Scientist: The target is cytochrome c biogenesis protein CcdA.

Target sequence: MDKPGYVVILVTASGQAEAERIRKALLEQRRAACVNIVPGVNSAYWWQGNLESGEETLLMIKTRTSQIDEIVSLVKQVDSYTVPEIIALPIIGGNPDYLAWVDREVI

Starting minibinder: GELERLIREALEAIKAAREFAEAYKAEPGGAGELIEVMDELKYLYRQVGRLEKIESVDPELLREFYEEYEKAMDELVELLVKELRENQ

This is the structural model for those sequences.
């Protein structure tokens, strides 16, 4: 089966400033067509044997599948976490006009 | 105290990274140098974040640390993005 042509990449950042920094870098490099920032994400997770919690900021990155590796690389350089949360979800369908726009805006 | 001394040392390192970013504009050395400095700043950021969860710290010192960190990272990432575009 061929890979989907488009993805949403989910990234967590430590806060608004970091999220905006990541978004700016991605858009200026034309790695993504659109990046949404969602503040106020209440997170809990296991880290080094401890249950930790905190407020985080979520980025939703809309782009072509072909951009995943470069986005992961760029986000890892900017994101403050030791192991940044970066996962890609396939867009299995949608408004073709919107997806065509995504394709057109990404390098 | 000891905790606040450690944070002040981290703040000095952040300020030195901002000076490095200015010098880099005149004599760029390459993305690797930027990434190494950014990794050091991110390490300090994580350590300060964990220390403040353990004990209370002077709010003004924390405010200054975080402000300087964000400025330094903005400057370094701007340089990094420029370097990556030029090497595309």
């Amino acid at each position: 089966m061929d890979k989907p042509g488009y993805v949403v990449i989910l990234v967590t950042a430590s806060g608004q400033a970091e999220a905006e920094r990541i978004r700016k870098a991605l858009l200026e490099q034309r790695r993504a067509a659109c990046v949404n920032i969602v503040p106020g994400v209440n997170s809990a997770y296991w880290w080094q044997g401890n249950l930790e919690s905190g407020e985080e900021t979520l980025l939703m990155i809309k782009t072509r599948t072909s951009q995943i590796d470069e986005i992961v690389s760029l986000v890892k350089q900017v994101d403050s976490y030791t192991v940044p949360e970066i996962i890609a979800l396939p867009i299995i369908g949608g408004n073709p006009d919107y997806l065509a726009w995504v394709d057109r805006e990404v390098i | 105290g000891e905790l606040e001394r450690l944070i002040r040392e981290a703040l000095e390192a952040i300020k030195a990274a901002r000076e490095f970013a200015e010098a880099y504009k005149a004599e760029p050395g390459g993305a690797g140098e930027l990434i190494e400095v950014m990794d050091e700043l991110k390490y300090l950021y994580r350590q300060v974040g964990r220390l403040e969860k353990i004990e209370s710290v002077d709010p003004e010192l924390l405010r200054e640390f975080y402000e300087e960190y964000e400025k330094a990272m903005d400057e370094l990432v701007e340089l990094l993005v420029k370097e990556l575009r030029e090497n595309q």

All structures and effects here are computed predictions, not measurements.

Taking the starting binder as the reference, what does K42A+L84H do?

Colleague: It is strongly disfavored by the calculation. Binder K42, in helix 2, hydrogen-bonds to the backbone of target K76, Q77 and D79 and rests against S80, while binder L84, in helix 3, only grazes the target. The mutant has no reliable pose. Losing the lysine's bonds is the likelier cause, but neither mutation is isolated.

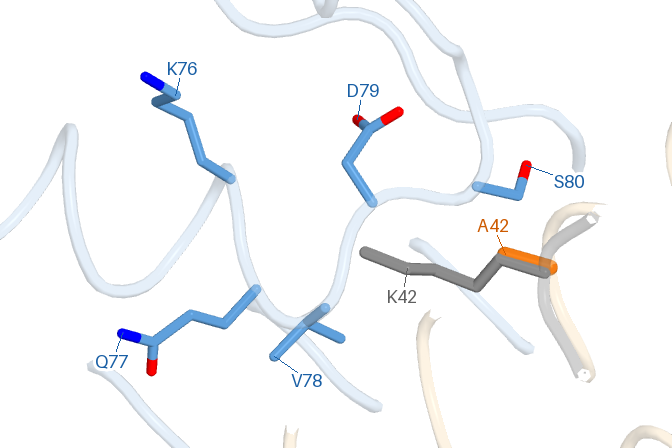
K42A overlaid on the reference pose by target K76 to S80, with the old side chain gray, the new orange and target residues blue. Dashes in these pictures mark polar contacts in a single prediction; only those that persist from model to model count as bonds in the text.

Scientist: What about R46F+E70I?

Colleague: Predicted binding is greatly reduced. Binder R46, in helix 2, hydrogen-bonds to target T82 and the S80 backbone. Binder E70, in helix 3, touches target A17 and holds R21 through a salt bridge and a backbone hydrogen bond. The mutant cannot be placed confidently, perhaps because hydrophobic side chains cannot replace these charged ones.

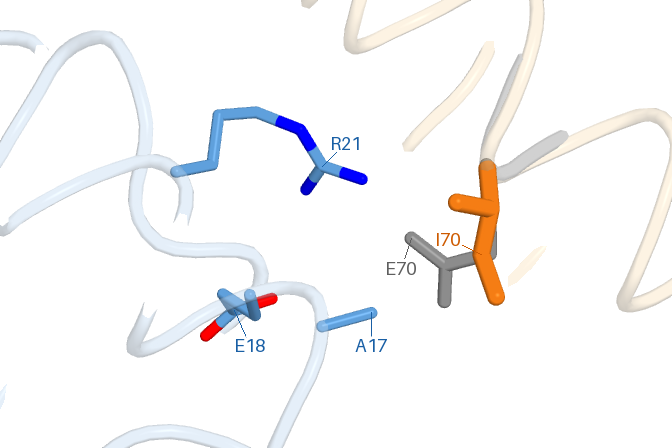
E70I overlaid on the reference pose by target A17, E18 and R21.

Scientist: And K42M+E70D?

Colleague: It is expected to be a much weaker binder, and its pose is uncertain. Aspartate keeps the negative charge, whereas methionine lacks lysine's hydrogen-bonding amine, so K42M is the more plausible cause.

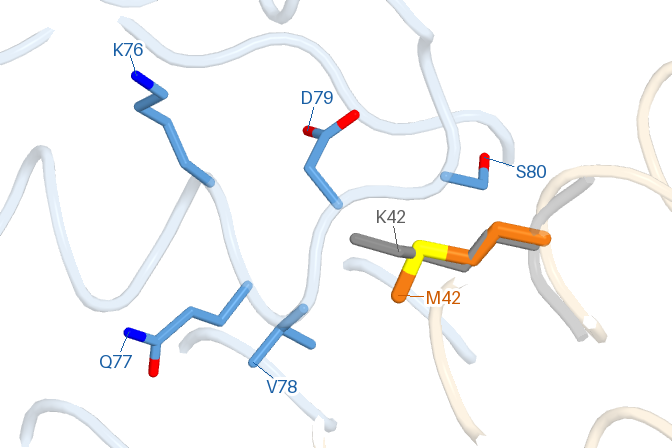
K42M overlaid on the reference pose by target K76 to S80.

Scientist: How does M38L, in helix 2, fare?

Colleague: It is computed to be very unfavorable. Binder M38 only brushes target Q77 and V78, and the mutant has no dependable pose, so the contacts do not explain this.

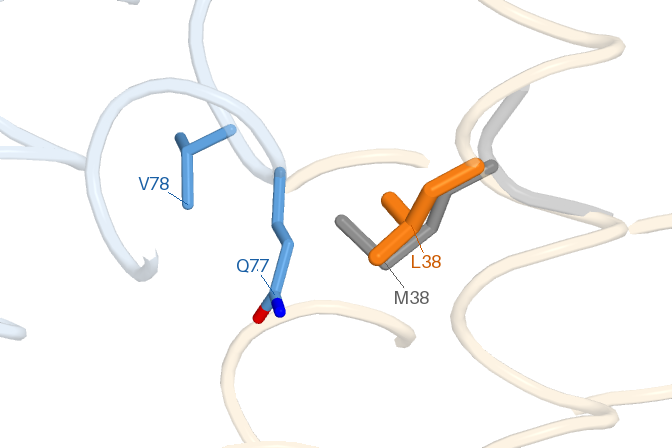
M38L overlaid on the reference pose by target Q77 and V78.

Scientist: What does K42R do?

Colleague: Predicted binding is reduced, with no confident placement. Arginine keeps the charge, which suggests that lysine's compact tip also matters for meeting the target's backbone carbonyls.

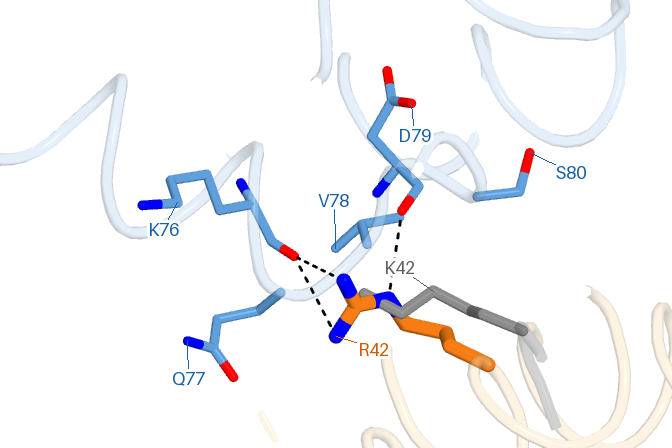
K42R beside target K76 to S80.

Scientist: And R50E, further along helix 2?

Colleague: Predicted binding is essentially unchanged. Neither side chain makes lasting contact with the target, probably why the charge reversal is tolerated. The reference keeps R50.

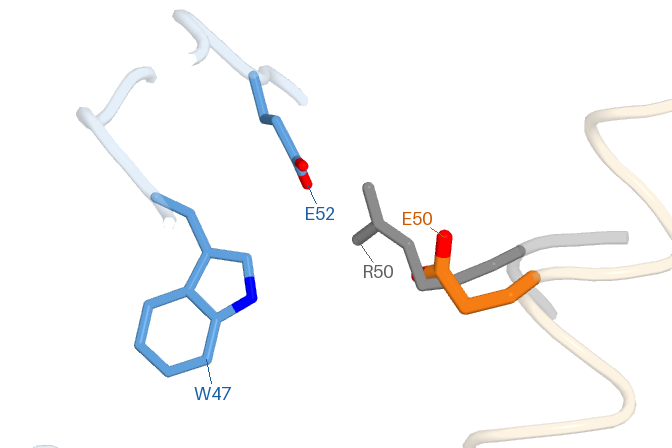
R50E with target W47 and E52.

Scientist: What happens with K42Y?

Colleague: The calculation strongly disfavors it and gives no trustworthy pose. A bulky, neutral ring presumably cannot reproduce lysine's bonds to the target backbone.

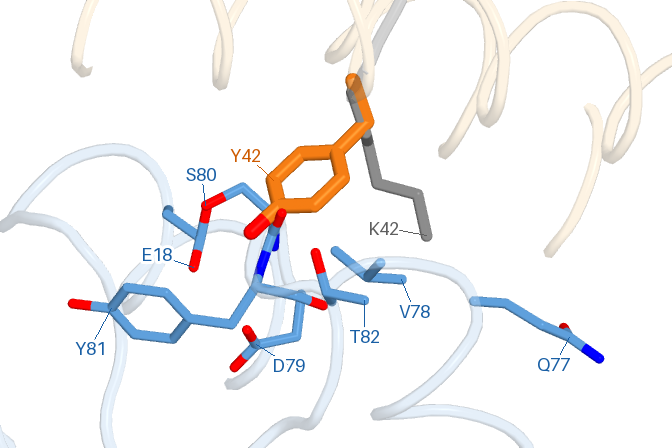
K42Y overlaid on the reference pose by target E18 and Q77 to T82.

Scientist: How about V77E, in helix 3?

Colleague: It is computed to be highly unfavorable. Binder V77 nestles against target R21 and V78. The mutant's pose is unresolved, but burying a carboxylate there likely costs more than the nearby arginine can repay.

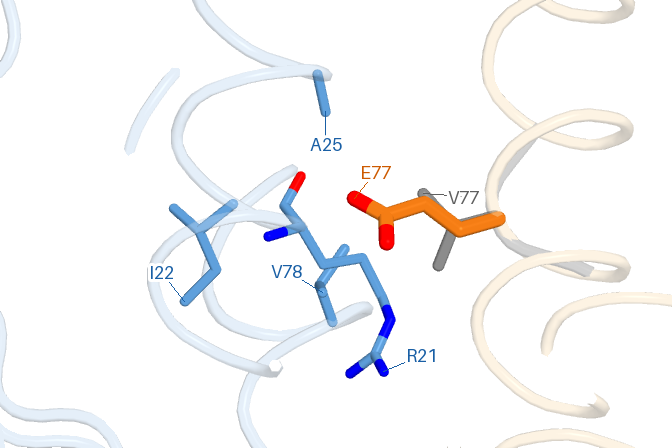
V77E overlaid on the reference pose by target R21, I22, A25 and V78.

Scientist: And E70D alone?

Colleague: It is favored by the calculation and becomes the reference. Binder D70 keeps glutamate's contacts with target A17 and R21, so these do not explain the gain, though a shorter side chain may lose less freedom in the salt bridge. This also points to K42M as the liability in K42M+E70D.

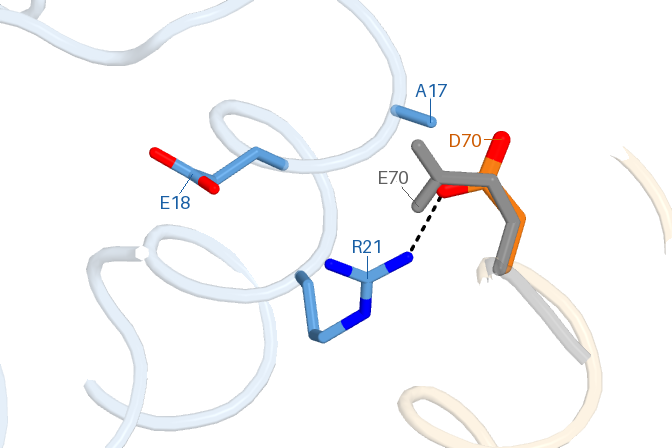
E70D beside target A17, E18 and R21.

Scientist: From there, what does D70Y+V77M do?

Colleague: Predicted binding is sharply reduced, and no clear pose emerges. Tyrosine removes a charge paired with target R21, while methionine lengthens the side chain lying against target R21 and V78. Either could be responsible.

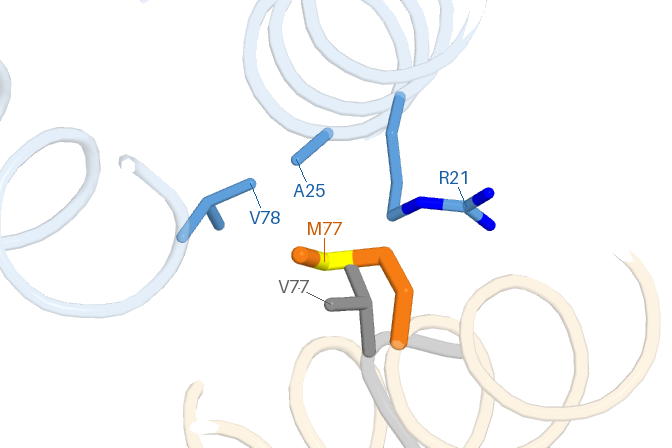
V77M beside target R21, A25 and V78.

Scientist: And V77M+Q88S?

Colleague: It is expected to be a far weaker binder. Binder M77 adds contacts with target A25 and L74, but binder K42 loses its bond to the target D79 backbone. At the binder's tail, serine gives up Q88's faint contacts. The larger methionine may shift the helices out of position, although its effect is not isolated.

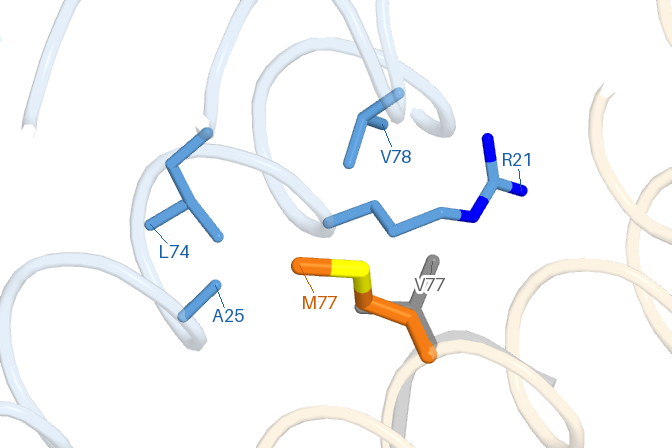
V77M among target R21, A25, L74 and V78.

Scientist: What about L84R+R85L, near the end of helix 3?

Colleague: Predicted binding is improved, and this mutant becomes the reference. Where binder L84 only skims target Q29 and L74, R84 lies against both, hydrogen-bonds to target Q29 and Q77, and forms a salt bridge with target E70. Binder L85 rests on target Q29, which R85 hardly reaches. Arginine's long stem and charged tip seem suited to this mixed surface, but the credit belongs to the pair.

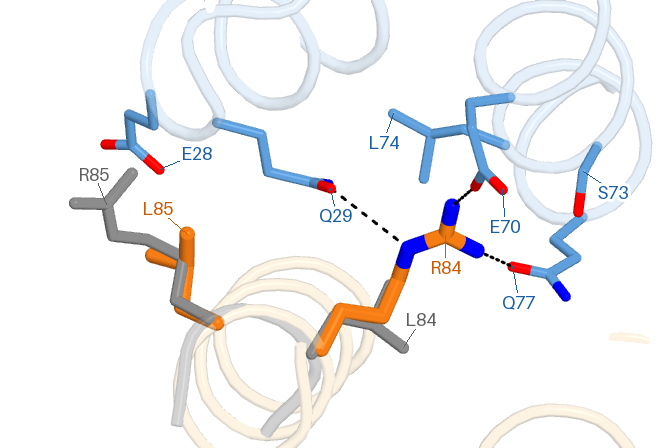
L84R+R85L with target E28, Q29, E70, S73, L74 and Q77.

Scientist: How does Y45W+V77S compare?

Colleague: It is heavily disfavored by the calculation, with no reliable pose. Binder Y45, in helix 2, lies against target S14 and S80 and hydrogen-bonds to S14. Tryptophan is larger and lacks the hydroxyl, while serine offers less nonpolar surface than binder V77. Both changes may contribute.

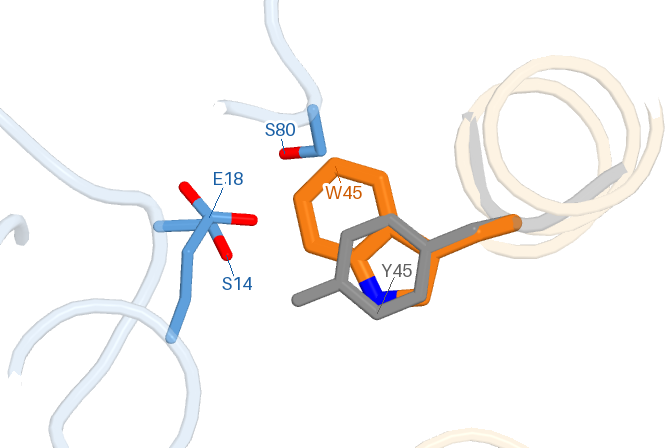
Y45W overlaid on the reference pose by target S14, E18 and S80.

Scientist: And V81A, in helix 3?

Colleague: It is computed to be very unfavorable. Binder V81 fits against target A25 and Q29, whereas alanine only brushes Q29. Binder R84 also loses its salt bridge to target E70 and its packing against L74, suggesting that valine helps seat this end of the helix.

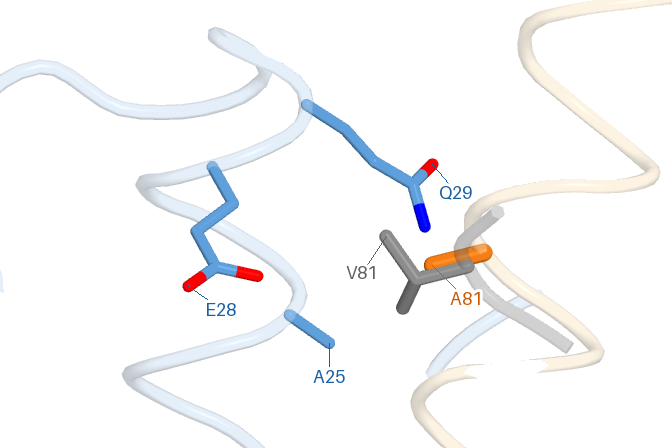
V81A beside target A25, E28 and Q29.

Scientist: What does M38Q+D70Y do?

Colleague: Predicted binding is greatly reduced, and the placement is uncertain. In this reference, binder M38 sits against target V78 and binder D70 pairs with target R21. Making the first polar or the second bulky and neutral could each explain it.

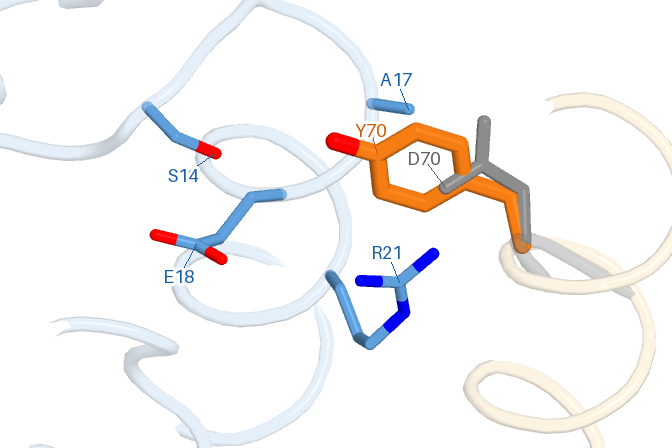
D70Y overlaid on the reference pose by target S14, A17, E18 and R21.

Scientist: And R46M?

Colleague: It is expected to be a much weaker binder. Methionine touches target S80 and Y81 but loses arginine's hydrogen bonds to S80 and T82. Elsewhere, binder D70 loses its backbone bond to target R21, while binder R84 gains a bond to target S73. Packing apparently does not replace arginine's polar contacts.

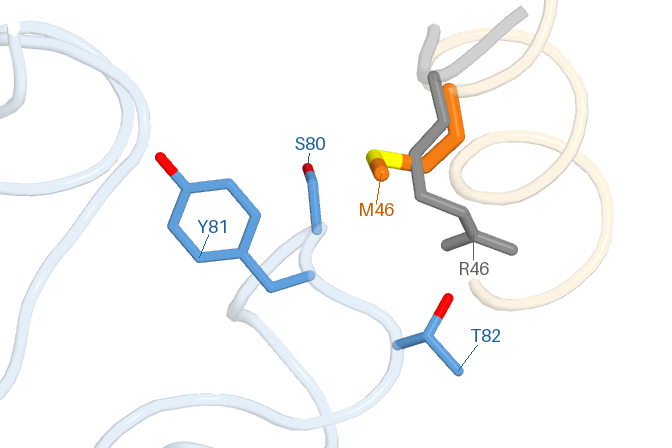
R46M beside target S80, Y81 and T82.

Scientist: How about D74E, in helix 3?

Colleague: The calculation strongly disfavors it. Binder D74 forms a salt bridge with target R21, whereas E74 merely grazes target R21 and K24. Binder D70 also loses its backbone bond to R21. The extra methylene probably misplaces the charge.

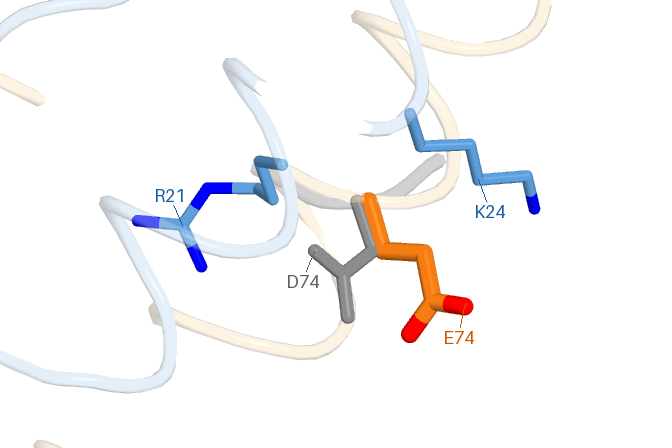
D74E beside target R21 and K24.

Scientist: What happens with R46N+Y69T?

Colleague: It is computed to be highly unfavorable. Binder N46 keeps the bond to the target S80 backbone but not to T82, and threonine loses binder Y69's light touch on target R21 and S80. Asparagine may be too short, though the two effects are not separated.

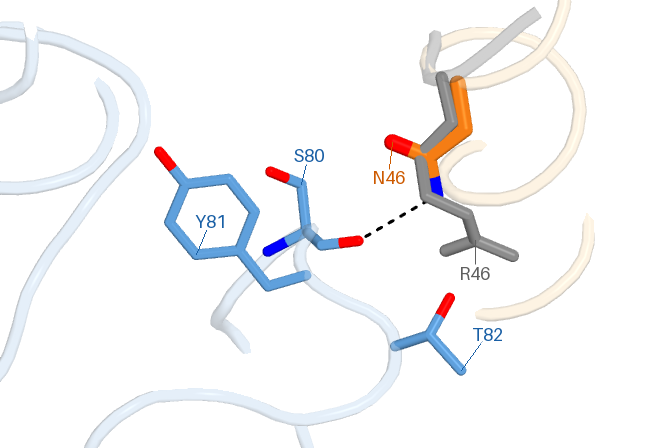
R46N beside target S80, Y81 and T82.

Scientist: And R46L+L85R?

Colleague: Predicted binding is reduced. Binder L46 only skims target S80 and T82, without hydrogen bonds, while R85 still rests on target Q29. New bonds from binder R84 to target S73 and from the binder V81 backbone to target Q29 may partly offset that loss.

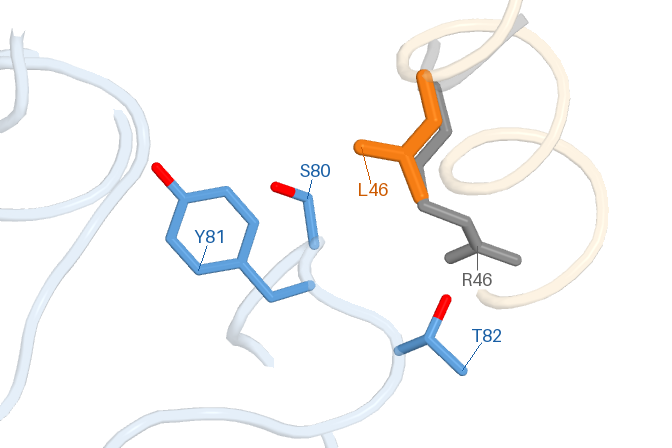
R46L beside target S80, Y81 and T82.

Scientist: Which design ranks highest overall?

Colleague: The one carrying E70D+L84R+R85L. It is expected to be a far stronger binder than the start, and its interface is predicted with confidence.

Its sequence: GELERLIREALEAIKAAREFAEAYKAEPGGAGELIEVMDELKYLYRQVGRLEKIESVDPELLREFYEEYDKAMDELVELLVKERLENQ

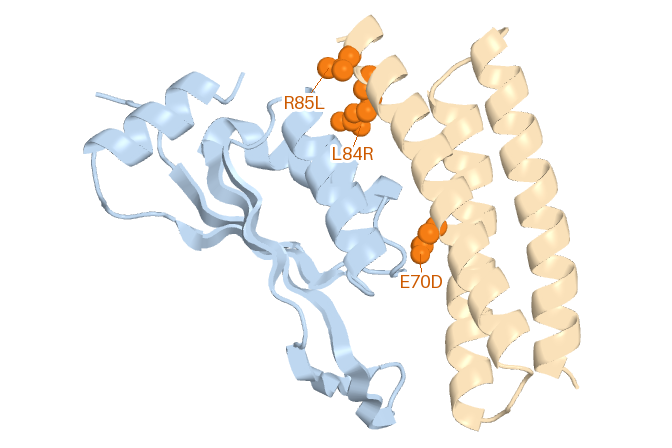
The final complex, with the target pale blue, the binder pale orange and side chains that differ from the start as orange spheres.

Scientist: What does this target want from a binder?

Colleague: On binder helix 2, the predictions favor hydrogen-bond donors: K42 for the backbone of target K76, Q77 and D79, R46 for target S80 and T82, and probably Y45 for target S14. They also prefer methionine to leucine at 38, beside target V78.

On helix 3, they favor short acids, D70 and D74, around target R21, followed by valines at 77 and 81 against target V78 and A25. Binder R84 and L85 together complete the interface around target Q29, E70 and Q77.

They disfavor replacing binder K42, even with arginine, removing R46, lengthening either aspartate, charging position 77 or shrinking 81. Enlarging 77 looks unhelpful too, though that evidence comes only from double mutants.